# Fitting a helical minibinder to MraZ

The site on MraZ, a transcriptional regulator from Nitrospiraceae, posed a mixed chemical problem. A binder had to cover a patch of methionine, leucine, valine and tryptophan side chains while accommodating the amides and charges around it.

Target sequence: MFAGQYYCKIDEKGRFVVPSPIREEIETRGNNLMFLKGQDMPVSAYTNPEWVNILEKAKQSLDEDQRRLFMYHMVSEASGSEMDKAGRILIPGRLRKLIPVDEDQEVVVVGMFHRLEVWNPSEWRRFVHKNEETFEHNMGKIQSLL

Starting binder, 76 residues: DDELIELLEQYLPMLRSQYASVKRKFEEFEEEAGGDGGVDAKEARKKFKKQFKQNEESIERLEKLIAEAKEEAANN

Computed backbone of the complex, before any changes:
């Protein structure tokens, strides 16, 4: 399960060094991430077994029209990238337009249980700020789980 | 369903290519380490074997999903 927020430098080729807390999880699950575009989020990434879980659930849970939408809008642009010996992963070039690839840019890698999310830092901060009021509104219910 | 089968079959070669890549890296590691190596080499072999097993399992699950989708299409 992925968790945490990590600020990572992204190099001119679009690679980032995977933070050590999540590196072992990727290594033991096939050493690969399948990247795809989220609905309103820049980029999601899944290990191979999680990707296959999604495909299995789509077959089982979605009707034919829903599966077609899933295929056209999410799966058709999915792309895999293997972690190298230096612990770096390339964000596919097609998806990098949502995340700056300038030498001085950072990305935020966010663990979301079954997936990773890769954000532009400014967009991540805006997202968190926008949702703060909703979180405070539901604080009691959330704390009862802790 | 024919579109789902085609999509699933598109990913199978990619998973097989990733498996072949991990296998090649392991063979290179074994050549450099020889048959010996210390505790660090044993730990590395353990990690490679987990990668092999996970890749093999992912391929097998995808193959099963494709076969099931084809069988359902043939029966309808």
């Amino acid at each position: 399960m992925f968790a945490g927020q990590y600020y990572c430098k992204i190099d001119e080729k679009g690679r980032f060094v995977v933070p050590s807390p999540i590196r072992e999880e990727i290594e033991t699950r096939g050493n690969n991430l399948m990247f795809l575009k989220g609905q309103d989020m820049p980029v999601s990434a899944y290990t191979n077994p999680e990707w296959v879980n999604i495909l299995e659930k789509a077959k089982q849970s979605l009707d034919e029209d829903q599966r077609r939408l899933f295929m056209y809008h999410m799966v058709s642009e999915a792309s895999g990238s293997e972690m190298d010996k230096a612990g770096r992963i390339l964000i596919p070039g097609r998806l990098r337009k949502l995340i700056p690839v300038d030498e001085d840019q950072e990305v935020v890698v966010v663990g979301m249980f079954h997936r990773l999310e890769v954000w532009n830092p400014s967009e991540w901060r805006r997202f968190v700020h926008k949702n703060e009021e909703t979180f405070e509104h539901n604080m009691g219910k959330i704390q009862s789980l802790l | 369903d024919d579109e789902l089968i085609e999509l699933l079959e598109q990913y199978l070669p990619m998973l097989r290519s990733q498996y072949a890549s991990v296998k090649r890296k392991f063979e290179e590691f074994e050549e450099e380490a020889g048959g010996d190596g210390g505790v660090d080499a044993k730990e590395a072999r353990k990690k490679f074997k987990k990668q092999f097993k996970q890749n093999e399992e992912s391929i097998e699950r995808l193959e099963k999903l494709i076969a099931e989708a084809k069988e359902e299409a043939a029966n309808n």

Each candidate carried mutations in the binder and was compared with the running best, initially this starting design. Their effects were inferred from modelled complexes, so neither structures nor outcomes were measured.

## The hydrophobic patch and its borders

The first candidate combined p.Glu3Ser, p.Leu65Tyr and p.Glu68Met. In helix 1, Glu3 had formed a salt bridge with target Arg68 and touched Met71. In helix 2, Leu65 had rested against target Leu55, Glu56 and Lys59, while Glu68 grazed Lys59. Predicted binding was reduced, and the binder could not be placed reliably. The lost charge pair or the bulky tyrosine may have been responsible.

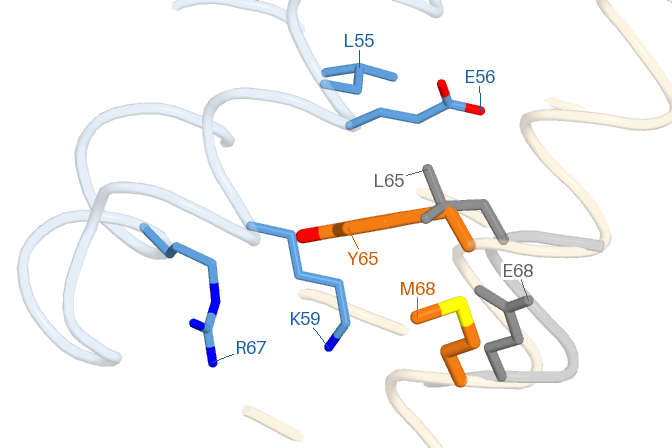
The p.Leu65Tyr and p.Glu68Met sites near target Leu55, Glu56, Lys59 and Arg67, with old side chains gray, new ones orange and target residues blue. Here and below, any dashes link polar atoms that lie close in one sampled model; a bond that most other predictions lack is treated as absent in the text.

Next came p.Tyr11His, p.Gln54Met and p.Ser58Ala. Tyr11, in helix 1, had contacted target Met34, Trp51 and Val75 and hydrogen-bonded to the Val75 backbone. In helix 2, Gln54 had touched target Arg29, and Ser58 had brushed Asn48, Pro49 and Val52. Predicted binding was essentially unchanged. His11 gave up target Met34 and the backbone bond but hydrogen-bonded to Trp51, perhaps an even trade. Met54 stayed against target Arg29, and Ala58 met Asn48.

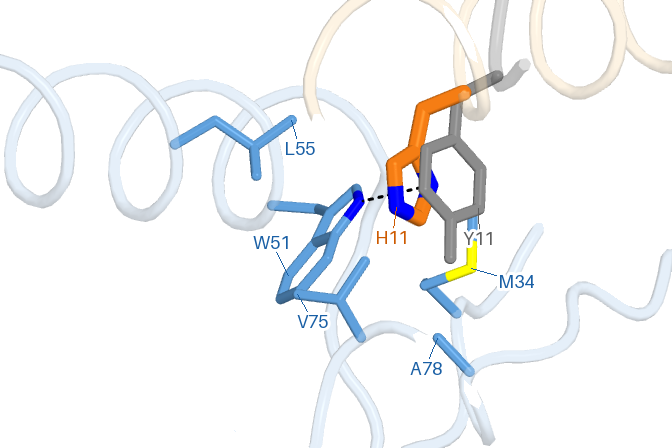
The p.Tyr11His mutation beside target Met34, Trp51 and Val75.

## The acidic edge and neighboring contacts

On its own, p.Lys47Met replaced a helix 2 lysine that had formed a salt bridge with target Glu27. The calculation favored it, and it became the running best. Met47 lay against both Glu27 and Thr28 of the target. Exposed salt bridges often contribute little because water competes for the charges, so covering the nonpolar parts of these residues may have been worth more.

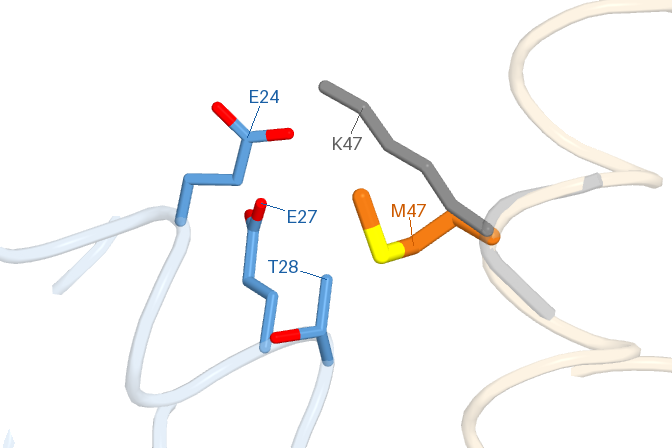
The p.Lys47Met mutation beside target Glu24, Glu27 and Thr28.

Another candidate carried p.Lys25Met, p.Asn55Gln and p.Arg61Gln. Lys25, in helix 1, had paired with target Glu82, and Asn55, in helix 2, had skimmed target Gly30. Arg61 had touched target Val52, hydrogen-bonded to Asn53 and formed a salt bridge with Glu56. Predicted binding was far weaker, with no dependable arrangement of the complex. Removing positive partners for both glutamates was a plausible cause, though neither loss was tested alone.

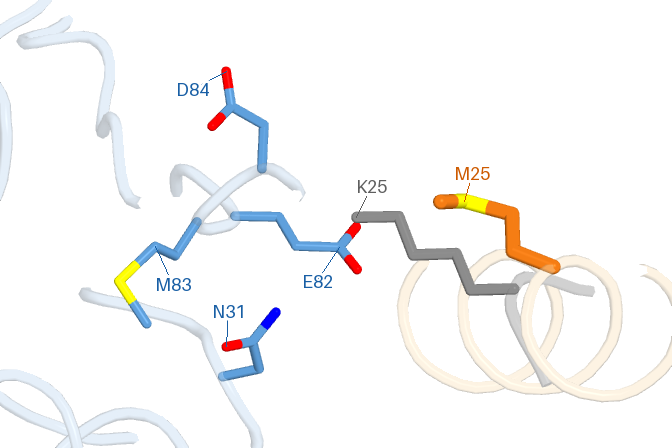
The p.Lys25Met variant laid onto the earlier design's pose, near target Asn31, Glu82 and Asp84.

The mutations p.Tyr11Trp, p.Lys25Arg and p.Leu65Met altered the ring on target Met34, Trp51 and Val75, the partner of target Glu82, and the leucine against target Leu55, Glu56 and Lys59. They left predicted binding about the same. Trp11 additionally reached target Leu55 and Ala78 but lacked the backbone hydrogen bond. Arg25 kept the salt bridge, while Met65 lost target Lys59. Gains and losses may have cancelled.

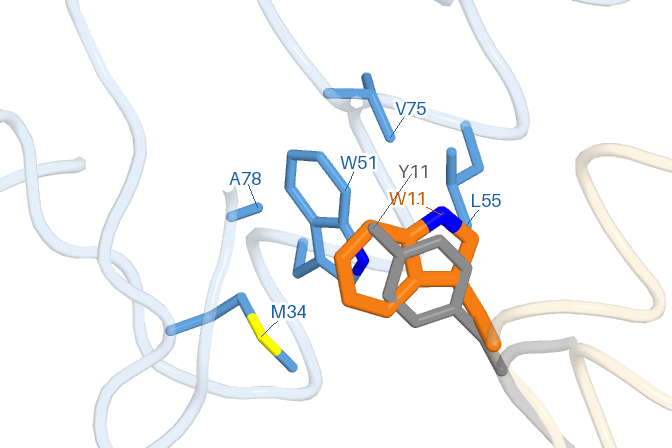
The p.Tyr11Trp mutation among target Met34, Trp51, Leu55, Val75 and Ala78.

The following candidate joined p.Glu3Asp, p.Gln18Ile and p.Lys50Arg. Glu3 had engaged target Arg68 and Met71. Gln18, midway along helix 1, had touched target Asn32 and hydrogen-bonded to Asn48, and Lys50, in helix 2, had leaned on target Thr28. The set was strongly disfavored by the calculation, and its placement was uncertain. Isoleucine cannot make side-chain hydrogen bonds, and aspartate has less reach than glutamate; either might have mattered.

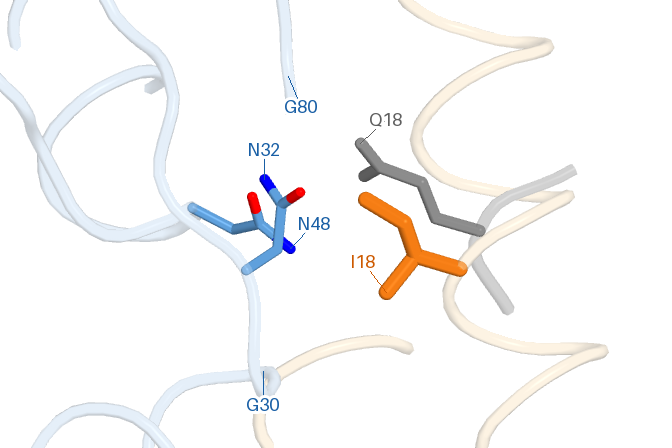
The p.Gln18Ile mutation near target Asn32 and Asn48.

## The amino-terminal end of helix 1

A single mutation, p.Leu7Met, changed the residue resting on target Met71 and Val75. Predicted binding held roughly steady. Met7 retained Met71 but not Val75, suggesting that a flexible hydrophobic chain could substitute here without adding much.

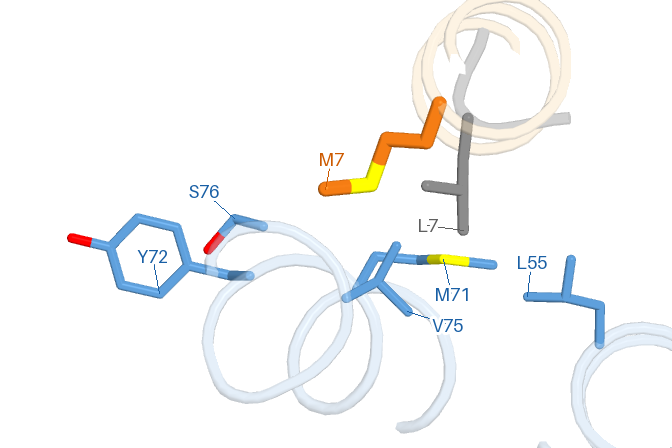
The p.Leu7Met mutation near target Leu55, Met71 and Val75.

Position 7 changed again in the combination p.Leu7Ser, p.Leu8Ile and p.Ala69Arg. Leu7 had covered target Met71 and Val75, Leu8 had touched target Leu55, and Ala69, in helix 2, had sat against target Lys59. These mutations were predicted to diminish binding greatly, and no reliable complex emerged. Serine probably left nonpolar surface uncovered, while arginine may have been repelled by the target lysine.

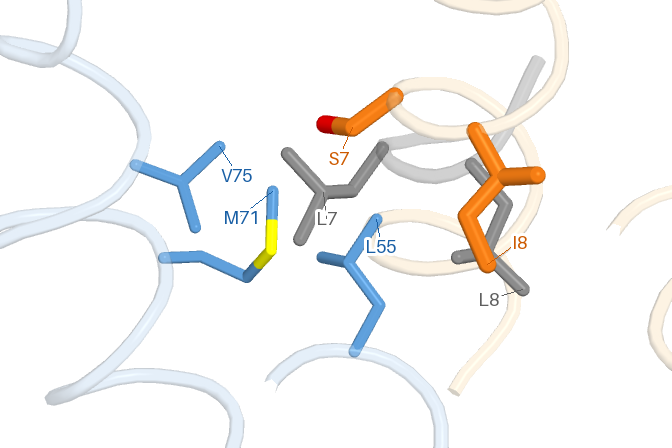
The p.Leu7Ser and p.Leu8Ile mutations beside target Leu55, Met71 and Val75.

Then p.Leu4Tyr, p.Gln18Arg and p.Leu65Met were tried together. Leu4 had contacted target Lys59 and Arg67, Gln18 had engaged target Asn32 and Asn48, and Leu65 had lain along target Leu55, Glu56 and Lys59. Predicted binding was sharply reduced, leaving the binder's position unresolved. Met65 had been tolerated earlier, so suspicion fell on the tyrosine or on the long, charged arginine among the target's amides.

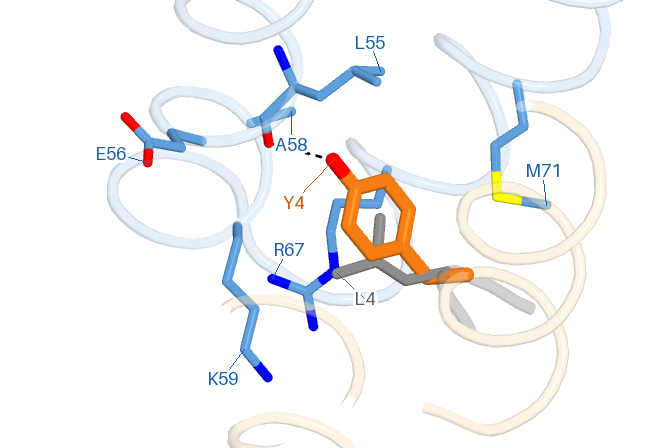
The p.Leu4Tyr mutation near target Leu55, Lys59, Arg67 and Met71.

## Around target Glu82 and Lys59

This time p.Lys25Arg was made alone, replacing the lysine that touched and formed a salt bridge with target Glu82. Predicted binding was stronger, and the candidate became the running best. Arg25 made the same contacts, so these did not explain the gain, although arginine's broad guanidinium group may have met the carboxylate with better geometry. Its earlier companions had possibly masked the benefit.

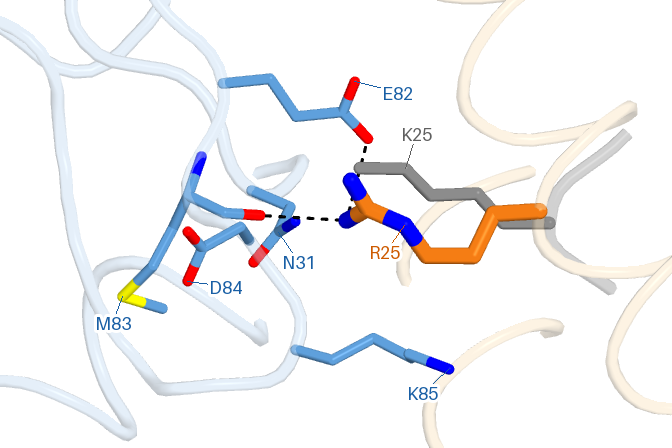
The p.Lys25Arg mutation near target Glu82 and Asp84.

The next set was p.Ser21Arg, p.Lys50Arg and p.Ser58Asp. Ser21, in helix 1, had hydrogen-bonded to target Glu82, while Lys50 had only grazed target Thr28, and Ser58 target Asn48, Pro49 and Val52. The calculation disfavored this candidate. Arg21 paired with target Glu82, Arg50 with target Glu24, and Asp58 touched target Pro49. However, Arg25 lost its salt bridge, Tyr11 lost target Met34, and Met47 lost target Thr28. The new charge pairs may have come at the expense of the existing fit.

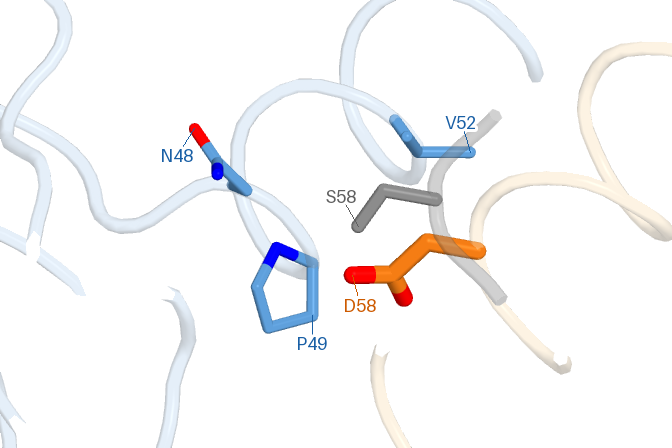
The p.Ser58Asp mutation beside target Asn48, Pro49 and Val52.

Near the ends of the chain, p.Leu4Trp was combined with p.Ala69Ser and p.Glu72Asp. Leu4 had contacted target Lys59, Arg67 and Met71; Ala69 had brushed that lysine, and Glu72 had formed a salt bridge with it. Predicted binding was improved, and all three were carried forward. Trp4 kept the leucine's contacts and reached target Phe70, while Ser69 and Asp72 behaved like their predecessors. The larger ring was the likeliest contributor, though it was never isolated.

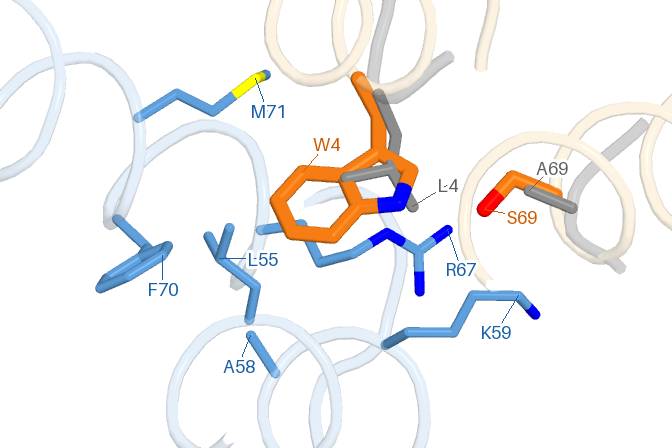
The p.Leu4Trp and p.Ala69Ser mutations near target Lys59, Arg67, Phe70 and Met71.

## Along both helices

A further candidate introduced p.Asp1Asn, p.Gln18Glu and p.Lys50Val. The terminal Asp1 had sat against the like-charged target Glu64, Gln18 had engaged target Asn32 and Asn48, and Lys50 had skimmed target Thr28. There was little change in predicted binding. Asn1 removed the like-charge pairing, Val50 settled against target Thr28, and Glu18 preserved the glutamine's contacts. Unlike isoleucine or arginine, glutamate kept glutamine's shape and ability to accept hydrogen bonds, which may explain why it was tolerated.

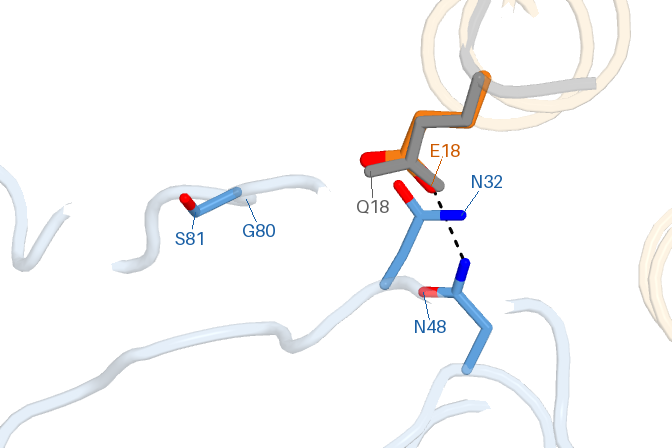
The p.Gln18Glu mutation beside target Asn32 and Asn48.

Within helix 1, p.Leu7Met, p.Pro13Ala and p.Ser21Arg came together. Leu7 had rested on target Met71 and Val75, Pro13 had made no persistent target contact, and Ser21 had hydrogen-bonded to target Glu82. The trio was predicted to boost binding and became the running best. Met7 now spanned target Leu55, Met71 and Val75, and Arg21 took over the Glu82 salt bridge from Arg25. Tyr11 exchanged target Val75 for Leu55 and a hydrogen bond to Asn48.

Ala13 remained away from the target, but replacing proline may have regularized the helix. Since Met7 alone had made little difference and Arg21 had appeared in a disfavored candidate, context probably mattered, and no single mutation could be credited.

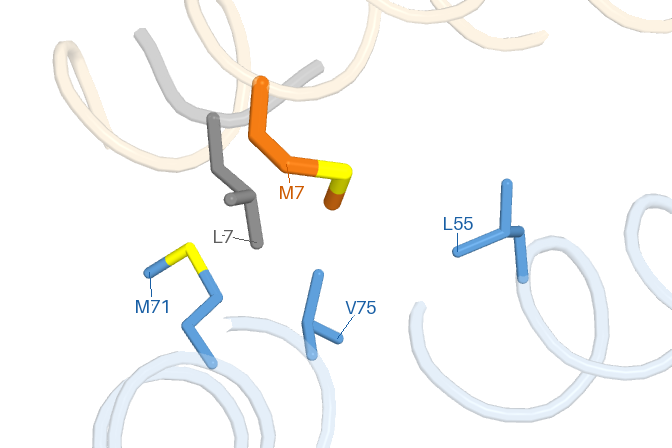
The p.Leu7Met mutation among target Leu55, Met71 and Val75.

In another combination, p.Tyr19Leu and p.Phe29His altered helix 1 residues with no lasting target contact, and p.Ser58Asp replaced the serine grazing target Asn48, Pro49 and Val52. Predicted binding stayed much the same. Leu19 and His29 remained outside the interface, and Asp58 touched target Pro49, apparently too modest a contact to help.

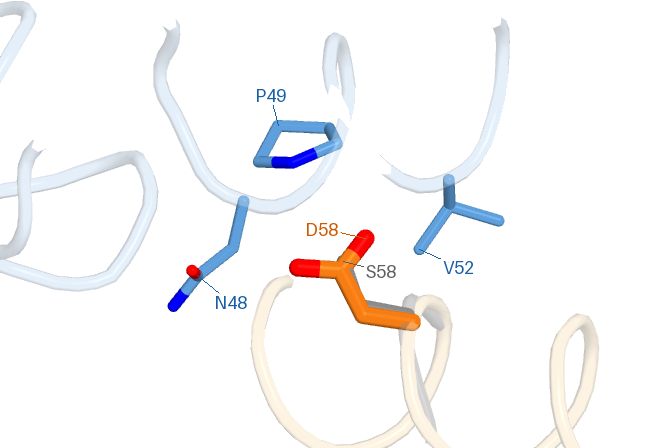
The p.Ser58Asp mutation near target Asn48, Pro49 and Val52.

Tested by itself, p.Lys50Arg replaced a lysine in slight contact with target Glu24 and Thr28. The calculation neither clearly favored nor disfavored it. Arg50 formed a salt bridge with target Glu24, but at this edge solvent may have offset its value.

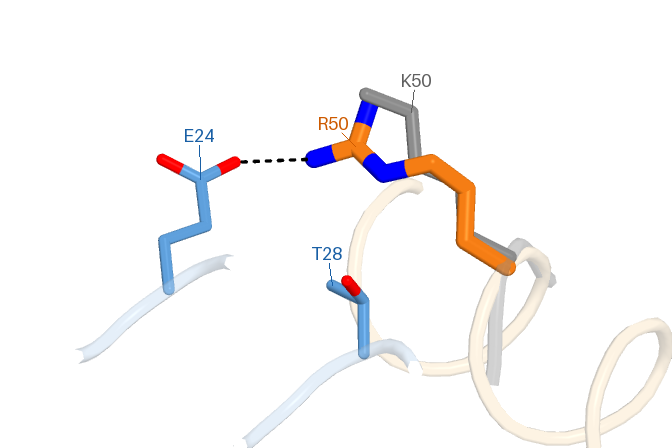
The p.Lys50Arg mutation beside target Glu24 and Thr28.

## The interface as a whole

The overall best carried p.Leu4Trp, p.Leu7Met, p.Pro13Ala, p.Ser21Arg, p.Lys25Arg, p.Lys47Met, p.Ala69Ser and p.Glu72Asp. Its interface was modelled with confidence, and its predicted binding was far stronger than the starting design's.

Final binder: DDEWIEMLEQYLAMLRSQYARVKRRFEEFEEEAGGDGGVDAKEARKMFKKQFKQNEESIERLEKLIAESKEDAANN

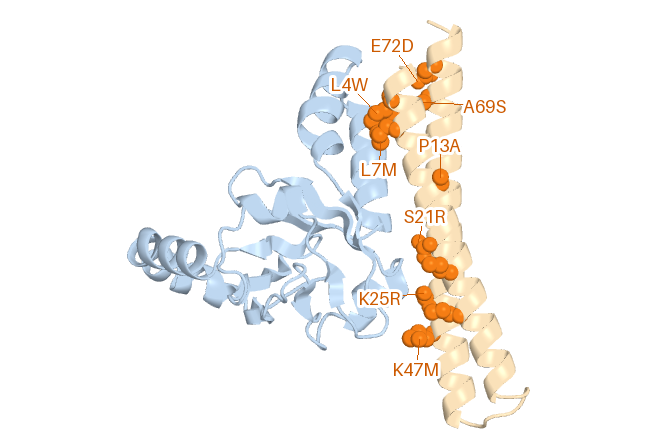
The final complex, with the target pale blue, the binder pale orange and side chains that differ from the start as orange spheres.

The predictions favored hydrophobic coverage of the target's central patch: tryptophan at binder position 4 reaching target Phe70, methionine or leucine at 7, leucine at 8, an aromatic ring at 11 against target Trp51, and leucine or methionine at 65 against target Leu55.

Around that patch, they favored glutamine or glutamate at binder position 18 facing target Asn32 and Asn48, arginine at 21 and 25 near target Glu82, and methionine at 47 against target Glu27. The best design also paired binder Glu3, Arg61 and Asp72 with target Arg68, Glu56 and Lys59, respectively.

Disfavored combinations shortened Glu3, made position 7 small and polar, put isoleucine or arginine at 18, placed tyrosine at 4 or 65, or neutralized 25 and 61. Those warnings came from grouped mutations, so individual blame remained uncertain. Extra charged contacts at binder positions 50 and 58 brought no predicted advantage.